# A nanobody against the KH-like domain of Der

The KH-like domain of the GTPase Der from Haemophilus influenzae poses a mixed chemical problem. Its strands present backbone groups that need hydrogen-bond partners, beside nonpolar side chains and flat glycine patches, with charged residues nearby. A binder must cover this surface while compensating the polar groups it takes away from water. Every structure and outcome here is a computed prediction, and none comes from an assay.

Target sequence: QKMTTSLLTRILQMATDEHQPPMIGGRRIKLKYAHPGGYNPPIIVVHGNQMDKLPDSYKRYLSNYYRKSLKIIGSPIRLLFQEGS

Starting nanobody: QVQLVESGGGLVQAGGSLRLSCAASGFTSSIDLMAWFRRAPGKEREFVAAIIPISNITYYADSVKGRFTISRDHAKNTVSLQMNSLRPEDTAVYYCAAIRLGFKFINSPSSYDYWGQGTRVTVSA

Predicted structure:
């Protein structure tokens, strides 16, 4: 219901623990934390390394994981990916 | 027809300031992200700054942090880039870009659906 950085980051950690991001060039794509980008529509911004290499299938996995965890029904969420920090 | 139109480019001495504007028209649905990119001669387009319109959350390339400010003017349906303390290496064509939908990487030009024609900024020593 209420999206906070701590909640979104905890959900991200649970999602990556359940299904790890792929390794690219011997380095695993690392998803570091997430924060709200807006509330209507819900926008979640995910920070990590090698974000330009994250497969579309993994982005869909994260989207579905967040929808389930936040109990969002009837509207799509938006995921934006930011390199670094 | 969706259009992004940049303005405000020009010639300025190092240490000076310029303000770029991007007017957006023809959008029928919300815009998830608006951004500025730049392309110096002989180089690829690089990310400069982005703003999420519904929240005004902003992102900056490390090379421009503290010098550039992106902002949105709801009344004018525009996004602006205030560029202060300009350096010769800021010389480039500056492009406005927008993401309307999807799961997108903020820093990559390939994520952006709509592009302006660009406005030239030249910073002389």
């Amino acid at each position: 219901q209420k999206m906070t950085t701590s909640l979104l980051t905890r959900i991200l950690q649970m999602a990556t623990d359940e299904h790890q991001p792929p390794m690219i060039g011997g380095r695993r794509i690392k998803l570091k934390y997430a924060h709200p980008g807006g509330y209507n529509p819900p926008i979640i911004v995910v920070h990590g390394n090698q974000m330009d290499k994250l497969p579309d299938s993994y982005k869909r996995y994260l989207s579905n994981y967040y929808r389930k965890s936040l109990k969002i029904i009837g509207s799509p969420i938006r995921l934006l990916f930011q390199e670094g920090s | 027809q969706v259009q992004l139109v940049e303005s405000g480019g020009g010639l300025v001495q190092a240490g000076g300031s310029l303000r770029l504007s991007c007017a957006a028209s023809g959008f029928t649905s919300s815009i998830d992200l608006m951004a500025w990119f730049r392309r110096a001669p002989g180089k690829e387009r690089e990310f400069v700054a982005a703003i999420i319109p519904i929240s005004n959350i902003t992102y900056y390339a490390d090379s421009v942090k503290g010098r550039f400010t992106i902002s949105r003017d709801h009344a004018k349906n525009t996004v602006s880039l205030q560029m202060n303390s300009l350096r010769p290496e800021d010389t480039a064509v500056y492009y406005c870009a927008a993401i309307r939908l999807g799961f997108k990487f903020i820093n990559s030009p390939s994520s952006y659906d709509y592009w302006g024609q660009g406005t030239r900024v030249t910073v002389s020593a």

Residues are numbered sequentially along each chain, without an antibody numbering scheme. In the starting model, the binder's CDR3 pairs with the target strand at Leu79 and Phe81, CDR2 lies over target His35, Gly37 and Gly38, and Asp32 of CDR1 forms a salt bridge with target Arg78. Each mutant is made from, and compared with, the incumbent, the best design so far.

## The face of the target's sheet

Problem. True or false: compared with the starting design, I106Y changes predicted binding very little.

Solution. False; predicted binding deteriorates sharply. Ile106 in CDR3 rests against target Leu80, Phe81 and Gln82, and its backbone hydrogen-bonds to that of Phe81. The mutant has no reliable pose, so it is only an inference that tyrosine's ring is too bulky here.

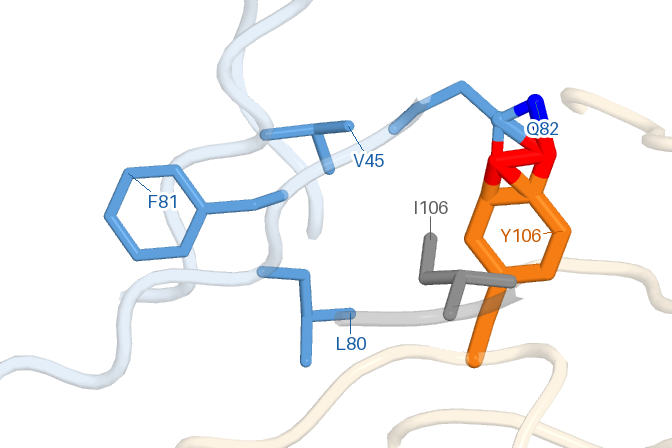
I106Y near target Val45, Leu80, Phe81 and Gln82, with the old side chain gray, the new one orange and the target's residues blue. Dashes in these pictures mark polar contacts in a single prediction; only those that persist from model to model count as bonds in the text.

Problem. Would I57T help or hurt the interaction?

Solution. It is predicted to hurt badly. Ile57 in CDR2 covers target His35 and Gly37, whereas the mutant cannot be placed with confidence. Threonine keeps the branched shape but is shorter and polar, and probably offers this patch too little nonpolar surface.

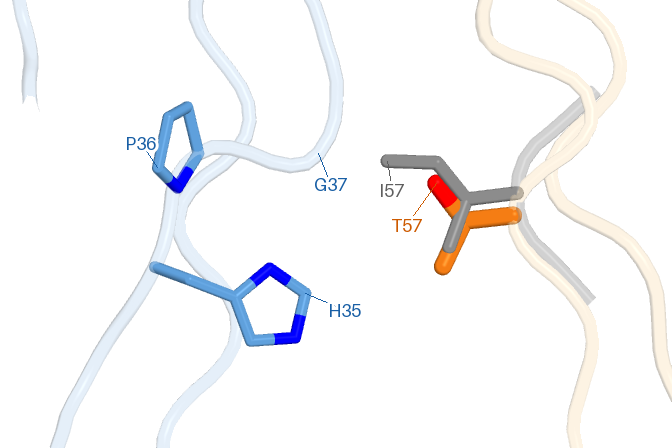
I57T beside target His35, Pro36 and Gly37.

Problem. Were the binder to carry Y59S, how would it fare relative to the incumbent?

Solution. It is expected to be about on par. Binder Tyr59, in CDR2, hydrogen-bonds to target His35 and lies against Val45 and Gln82. Serine gives up those contacts but hydrogen-bonds to target Gln82, which may offset the loss. With no clear gain, tyrosine stays.

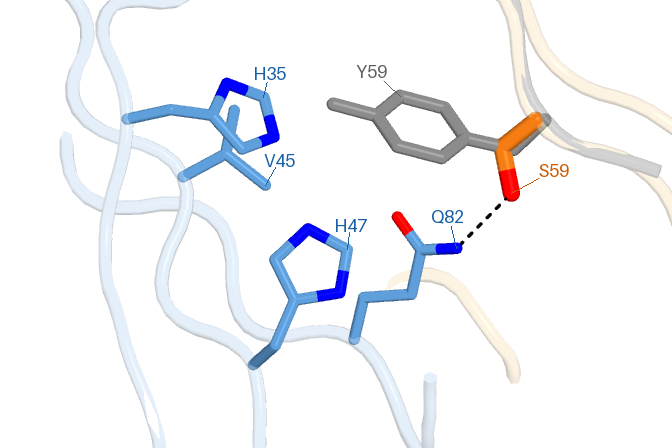
Y59S among target His35, Val45, His47 and Gln82.

Problem. True or false: I57M makes little difference to predicted binding.

Solution. False; predicted binding worsens, though less than with threonine. No dependable pose shows whether methionine keeps isoleucine's contacts with target His35 and Gly37. Together, the two mutants suggest that nonpolar character matters here, and that a flexible, unbranched chain only partly replaces isoleucine's shape.

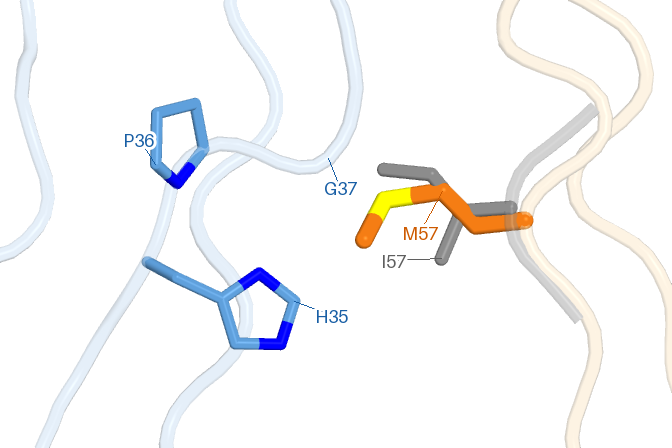
I57M beside target His35, Pro36 and Gly37.

Problem. Would I52E help or hurt?

Solution. The prediction is that it hurts greatly. Ile52 in CDR2 sits against target Gly37 and Leu80, and the mutant's placement is uncertain. Neither target residue offers a countercharge, so glutamate would presumably pay for shedding its water and get little in return.

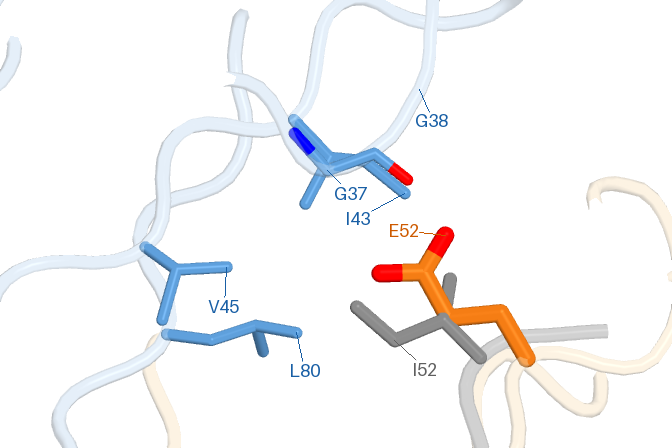
I52E near target Gly37, Gly38, Ile43, Val45 and Leu80.

## Around target Leu80

Problem. How would a binder carrying K104Y fare against the incumbent?

Solution. Far worse, by prediction. Lys104 in CDR3 makes backbone hydrogen bonds with the backbone of target Leu79 and Phe81. Tyrosine could in principle make these too, yet the mutant has no trustworthy pose. The contacts do not explain the loss.

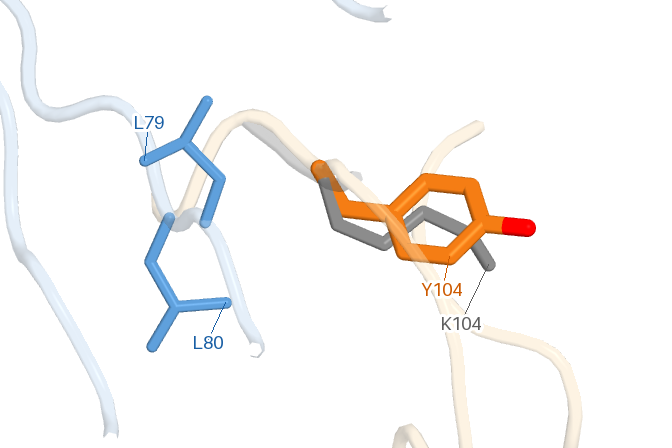
K104Y next to target Leu79 and Leu80.

Problem. True or false: I106T leaves predicted binding nearly unchanged.

Solution. False; computed binding falls steeply. Binder Ile106 nestles against target Leu80, Phe81 and Gln82, while the threonine mutant finds no convincing placement. Both a larger and a smaller residue now fail here, suggesting a need for closely fitted hydrocarbon.

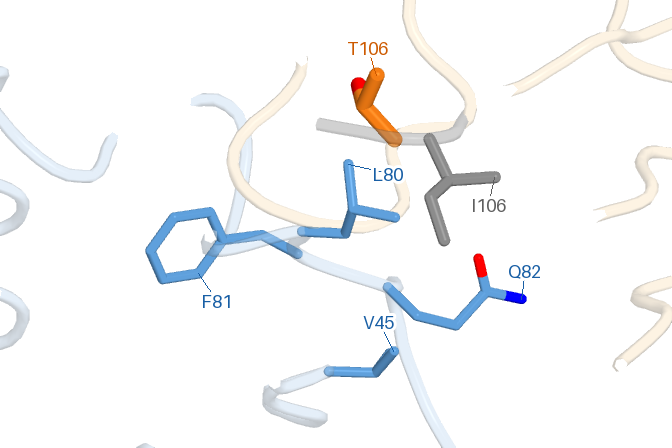
I106T laid onto the earlier design's pose, with target Val45, Leu80, Phe81 and Gln82.

Problem. Would I52V help or hurt the interaction?

Solution. It is expected to hurt severely. Valine is just one carbon smaller than the isoleucine that touches target Gly37 and Leu80, yet no reliable pose emerges. Charge alone therefore cannot explain this position's sensitivity; isoleucine's full reach seems to matter too. The starting design remains the incumbent.

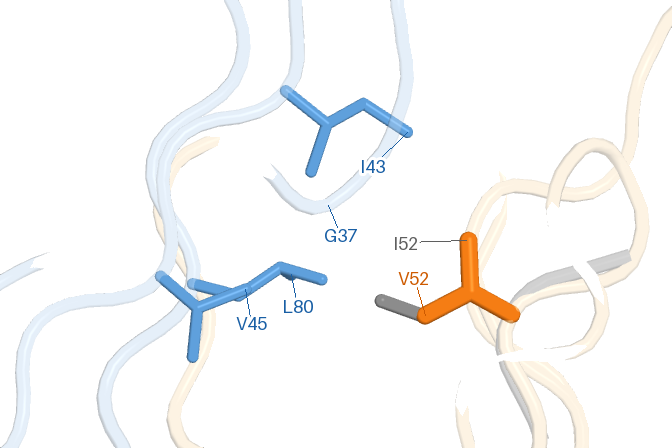
I52V near target Gly37, Ile43, Val45 and Leu80.

## Where the target's helix meets its strand

Problem. Were the binder to carry F103Y, how would it compare?

Solution. Its predicted binding is about level. Phe103 in CDR3 contacts target Ser63 and Leu79. Tyrosine keeps both, adds packing against target Lys59 and Arg60, and hydrogen-bonds to Arg60. The new bond may merely replace one to water, and the mutation is not kept.

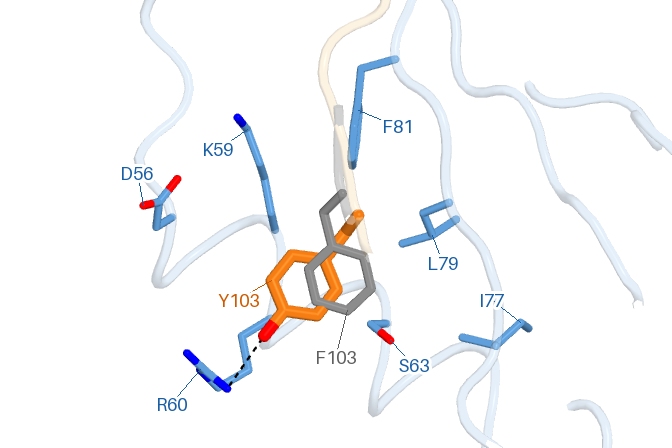
F103Y with target residues including Lys59, Arg60, Ser63 and Leu79.

Problem. True or false: compared with the incumbent, L101G changes predicted binding very little.

Solution. False; predicted binding improves, and this mutant becomes the incumbent. Leu101 in CDR3 only grazes target Arg78, as does glycine, so direct contacts do not account for the gain. Glycine's wider range of backbone angles may help the loop settle against the target.

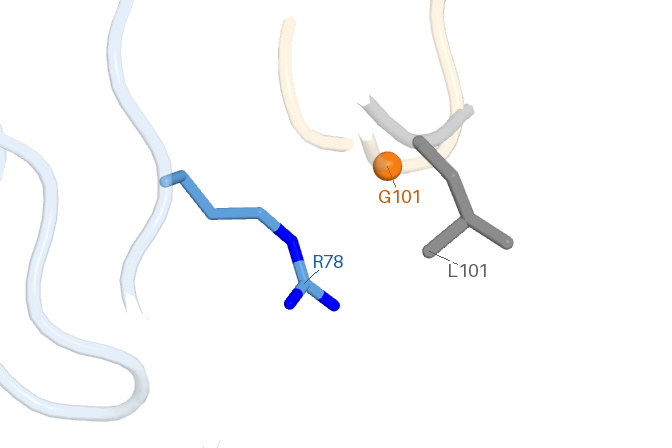
L101G beside target Arg78.

Problem. Would adding F103L help or hurt?

Solution. It is predicted to help, and it joins L101G in the incumbent. In the Gly101 background, binder Phe103 lies against target Lys59, Arg60, Ser63 and Leu79. Leucine retains Arg60 and Leu79 and gains a hydrogen bond between its backbone and that of Leu79. Since tyrosine brings no benefit, a plausible reading is that a smaller nonpolar side chain lets the loop sit more comfortably along the strand.

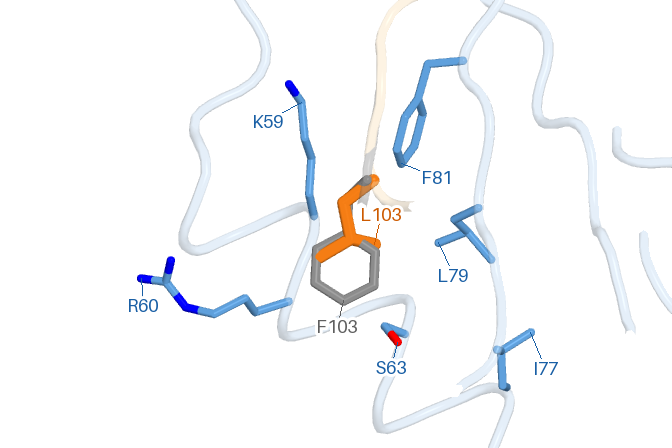
F103L with target residues including Lys59, Arg60, Ser63 and Leu79.

## CDR3 along the strand edge

Problem. Were this incumbent to carry I106T, how would it fare?

Solution. The prediction is again far worse. Binder Ile106 still touches target Leu80, Phe81 and Gln82 and pairs with the Phe81 backbone, and threonine again leaves the pose unresolved. The gains elsewhere in CDR3 apparently cannot make up for the missing hydrocarbon.

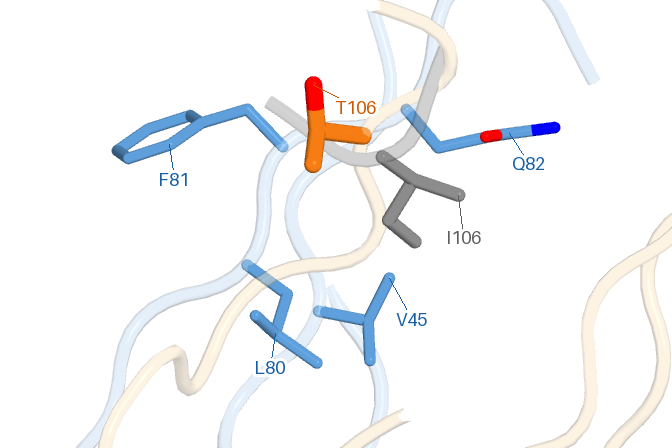
I106T superposed on the earlier design's pose, near target Val45, Leu80, Phe81 and Gln82.

Problem. True or false: in this background, I106Y has little effect on predicted binding.

Solution. False; modelled binding deteriorates greatly. Isoleucine's fit against target Leu80, Phe81 and Gln82 gives way to an uncertain placement. The same result in both backgrounds suggests that the mismatch belongs to the site itself, which may lack room for a ring.

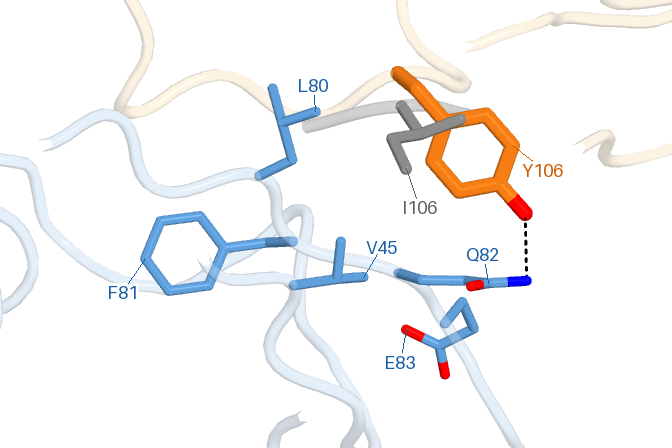
I106Y near target Val45, Leu80, Phe81, Gln82 and Glu83.

Problem. Would I106R help or hurt the interaction?

Solution. It is computed to hurt a great deal, and the mutant has no credible pose. Arginine would bring a long, charged side chain to the spot where isoleucine meets target Leu80, Phe81 and Gln82. Every replacement tried here alters both shape and polarity, so the two effects cannot be separated.

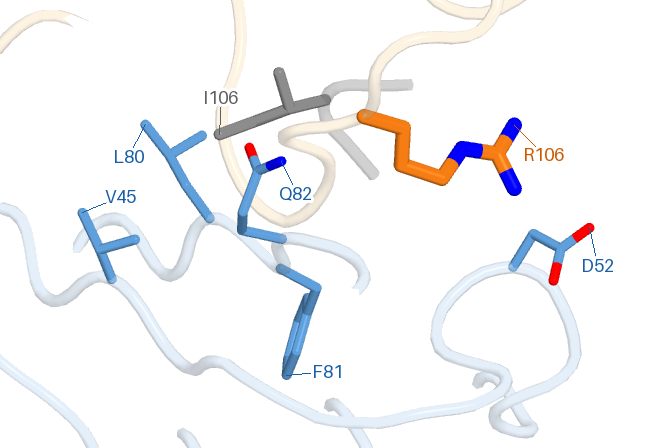
I106R with target Val45, Asp52, Leu80, Phe81 and Gln82.

Problem. How would a binder carrying F105N fare relative to the incumbent?

Solution. It is expected to do better, and the mutation is carried forward. Phe105 in CDR3 leans on target Met51, Asp52, Phe81 and Glu83. Asparagine trades that packing for hydrogen bonds to the target's Met51 backbone and Lys59, while binder Asn107 gains one to target Gln82. With so many charged neighbours, this patch probably suits a small amide better than a nonpolar ring.

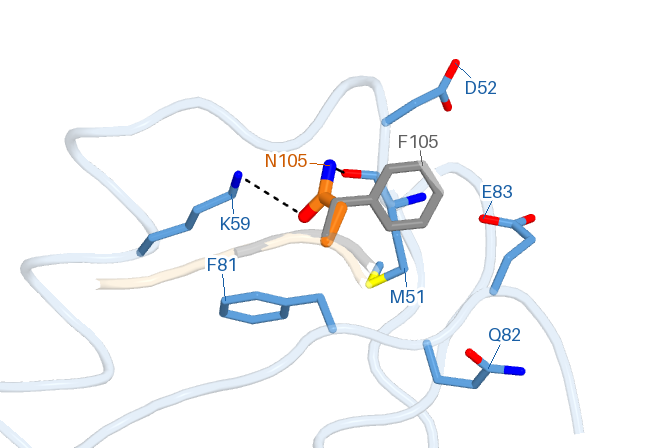
F105N among target Met51, Asp52, Lys59, Phe81, Gln82 and Glu83.

Problem. True or false: K104L barely alters predicted binding.

Solution. False; predicted binding is much poorer, so lysine stays. Leucine preserves the backbone bonds to target Leu79 and Phe81 and adds contact with Leu80. Binder Gly102 gains a backbone bond to target Leu79, but binder Leu33 loses its contact with Leu80. Leucine may crowd out Leu33, as tyrosine might, or the positive charge that both mutations remove may matter. The contacts alone do not explain so large a loss.

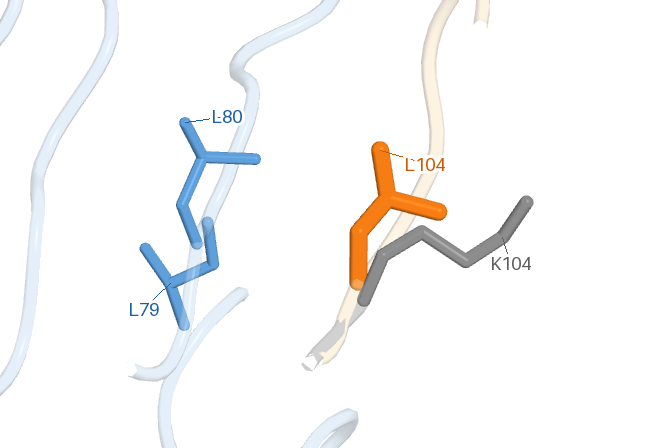
K104L next to target Leu79 and Leu80.

## The whole interface

The best design carries L101G, F103L and F105N. It is predicted to bind far better than the start, and its interface is modelled with confidence.

Final nanobody: QVQLVESGGGLVQAGGSLRLSCAASGFTSSIDLMAWFRRAPGKEREFVAAIIPISNITYYADSVKGRFTISRDHAKNTVSLQMNSLRPEDTAVYYCAAIRGGLKNINSPSSYDYWGQGTRVTVSA

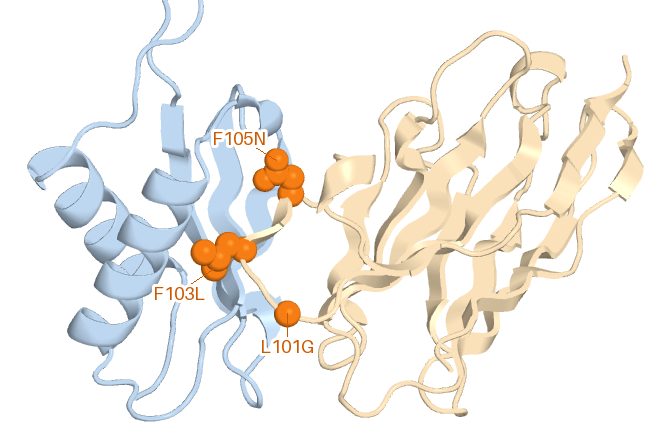
The whole final complex, with the target pale blue, the binder pale orange and the side chains that differ from the start as orange spheres.

The predictions favor a binder whose CDR3 pairs with the target strand, through backbone bonds from Lys104 and Ile106 to target Leu79 and Phe81, and whose isoleucines at 52, 57 and 106 cover the surface around target His35, Gly37 and Leu80. Binder Asp32, Leu33, Ile54, Ser55 and Asn107 add supporting contacts, though no mutant tests them.

Around this core, they favor glycine at binder position 101, leucine over an aromatic ring at 103, and a small hydrogen-bonding side chain at 105. The backbone bond of Leu103 is absent from the final model, so its fit against the target's helix and Leu79 is the safer lesson. Binder position 59 accepts either tyrosine or serine. The predictions argue against shortening, enlarging, reshaping or adding polarity to the core isoleucines, and against replacing Lys104 with leucine or tyrosine, even when the replacement appears to add contacts.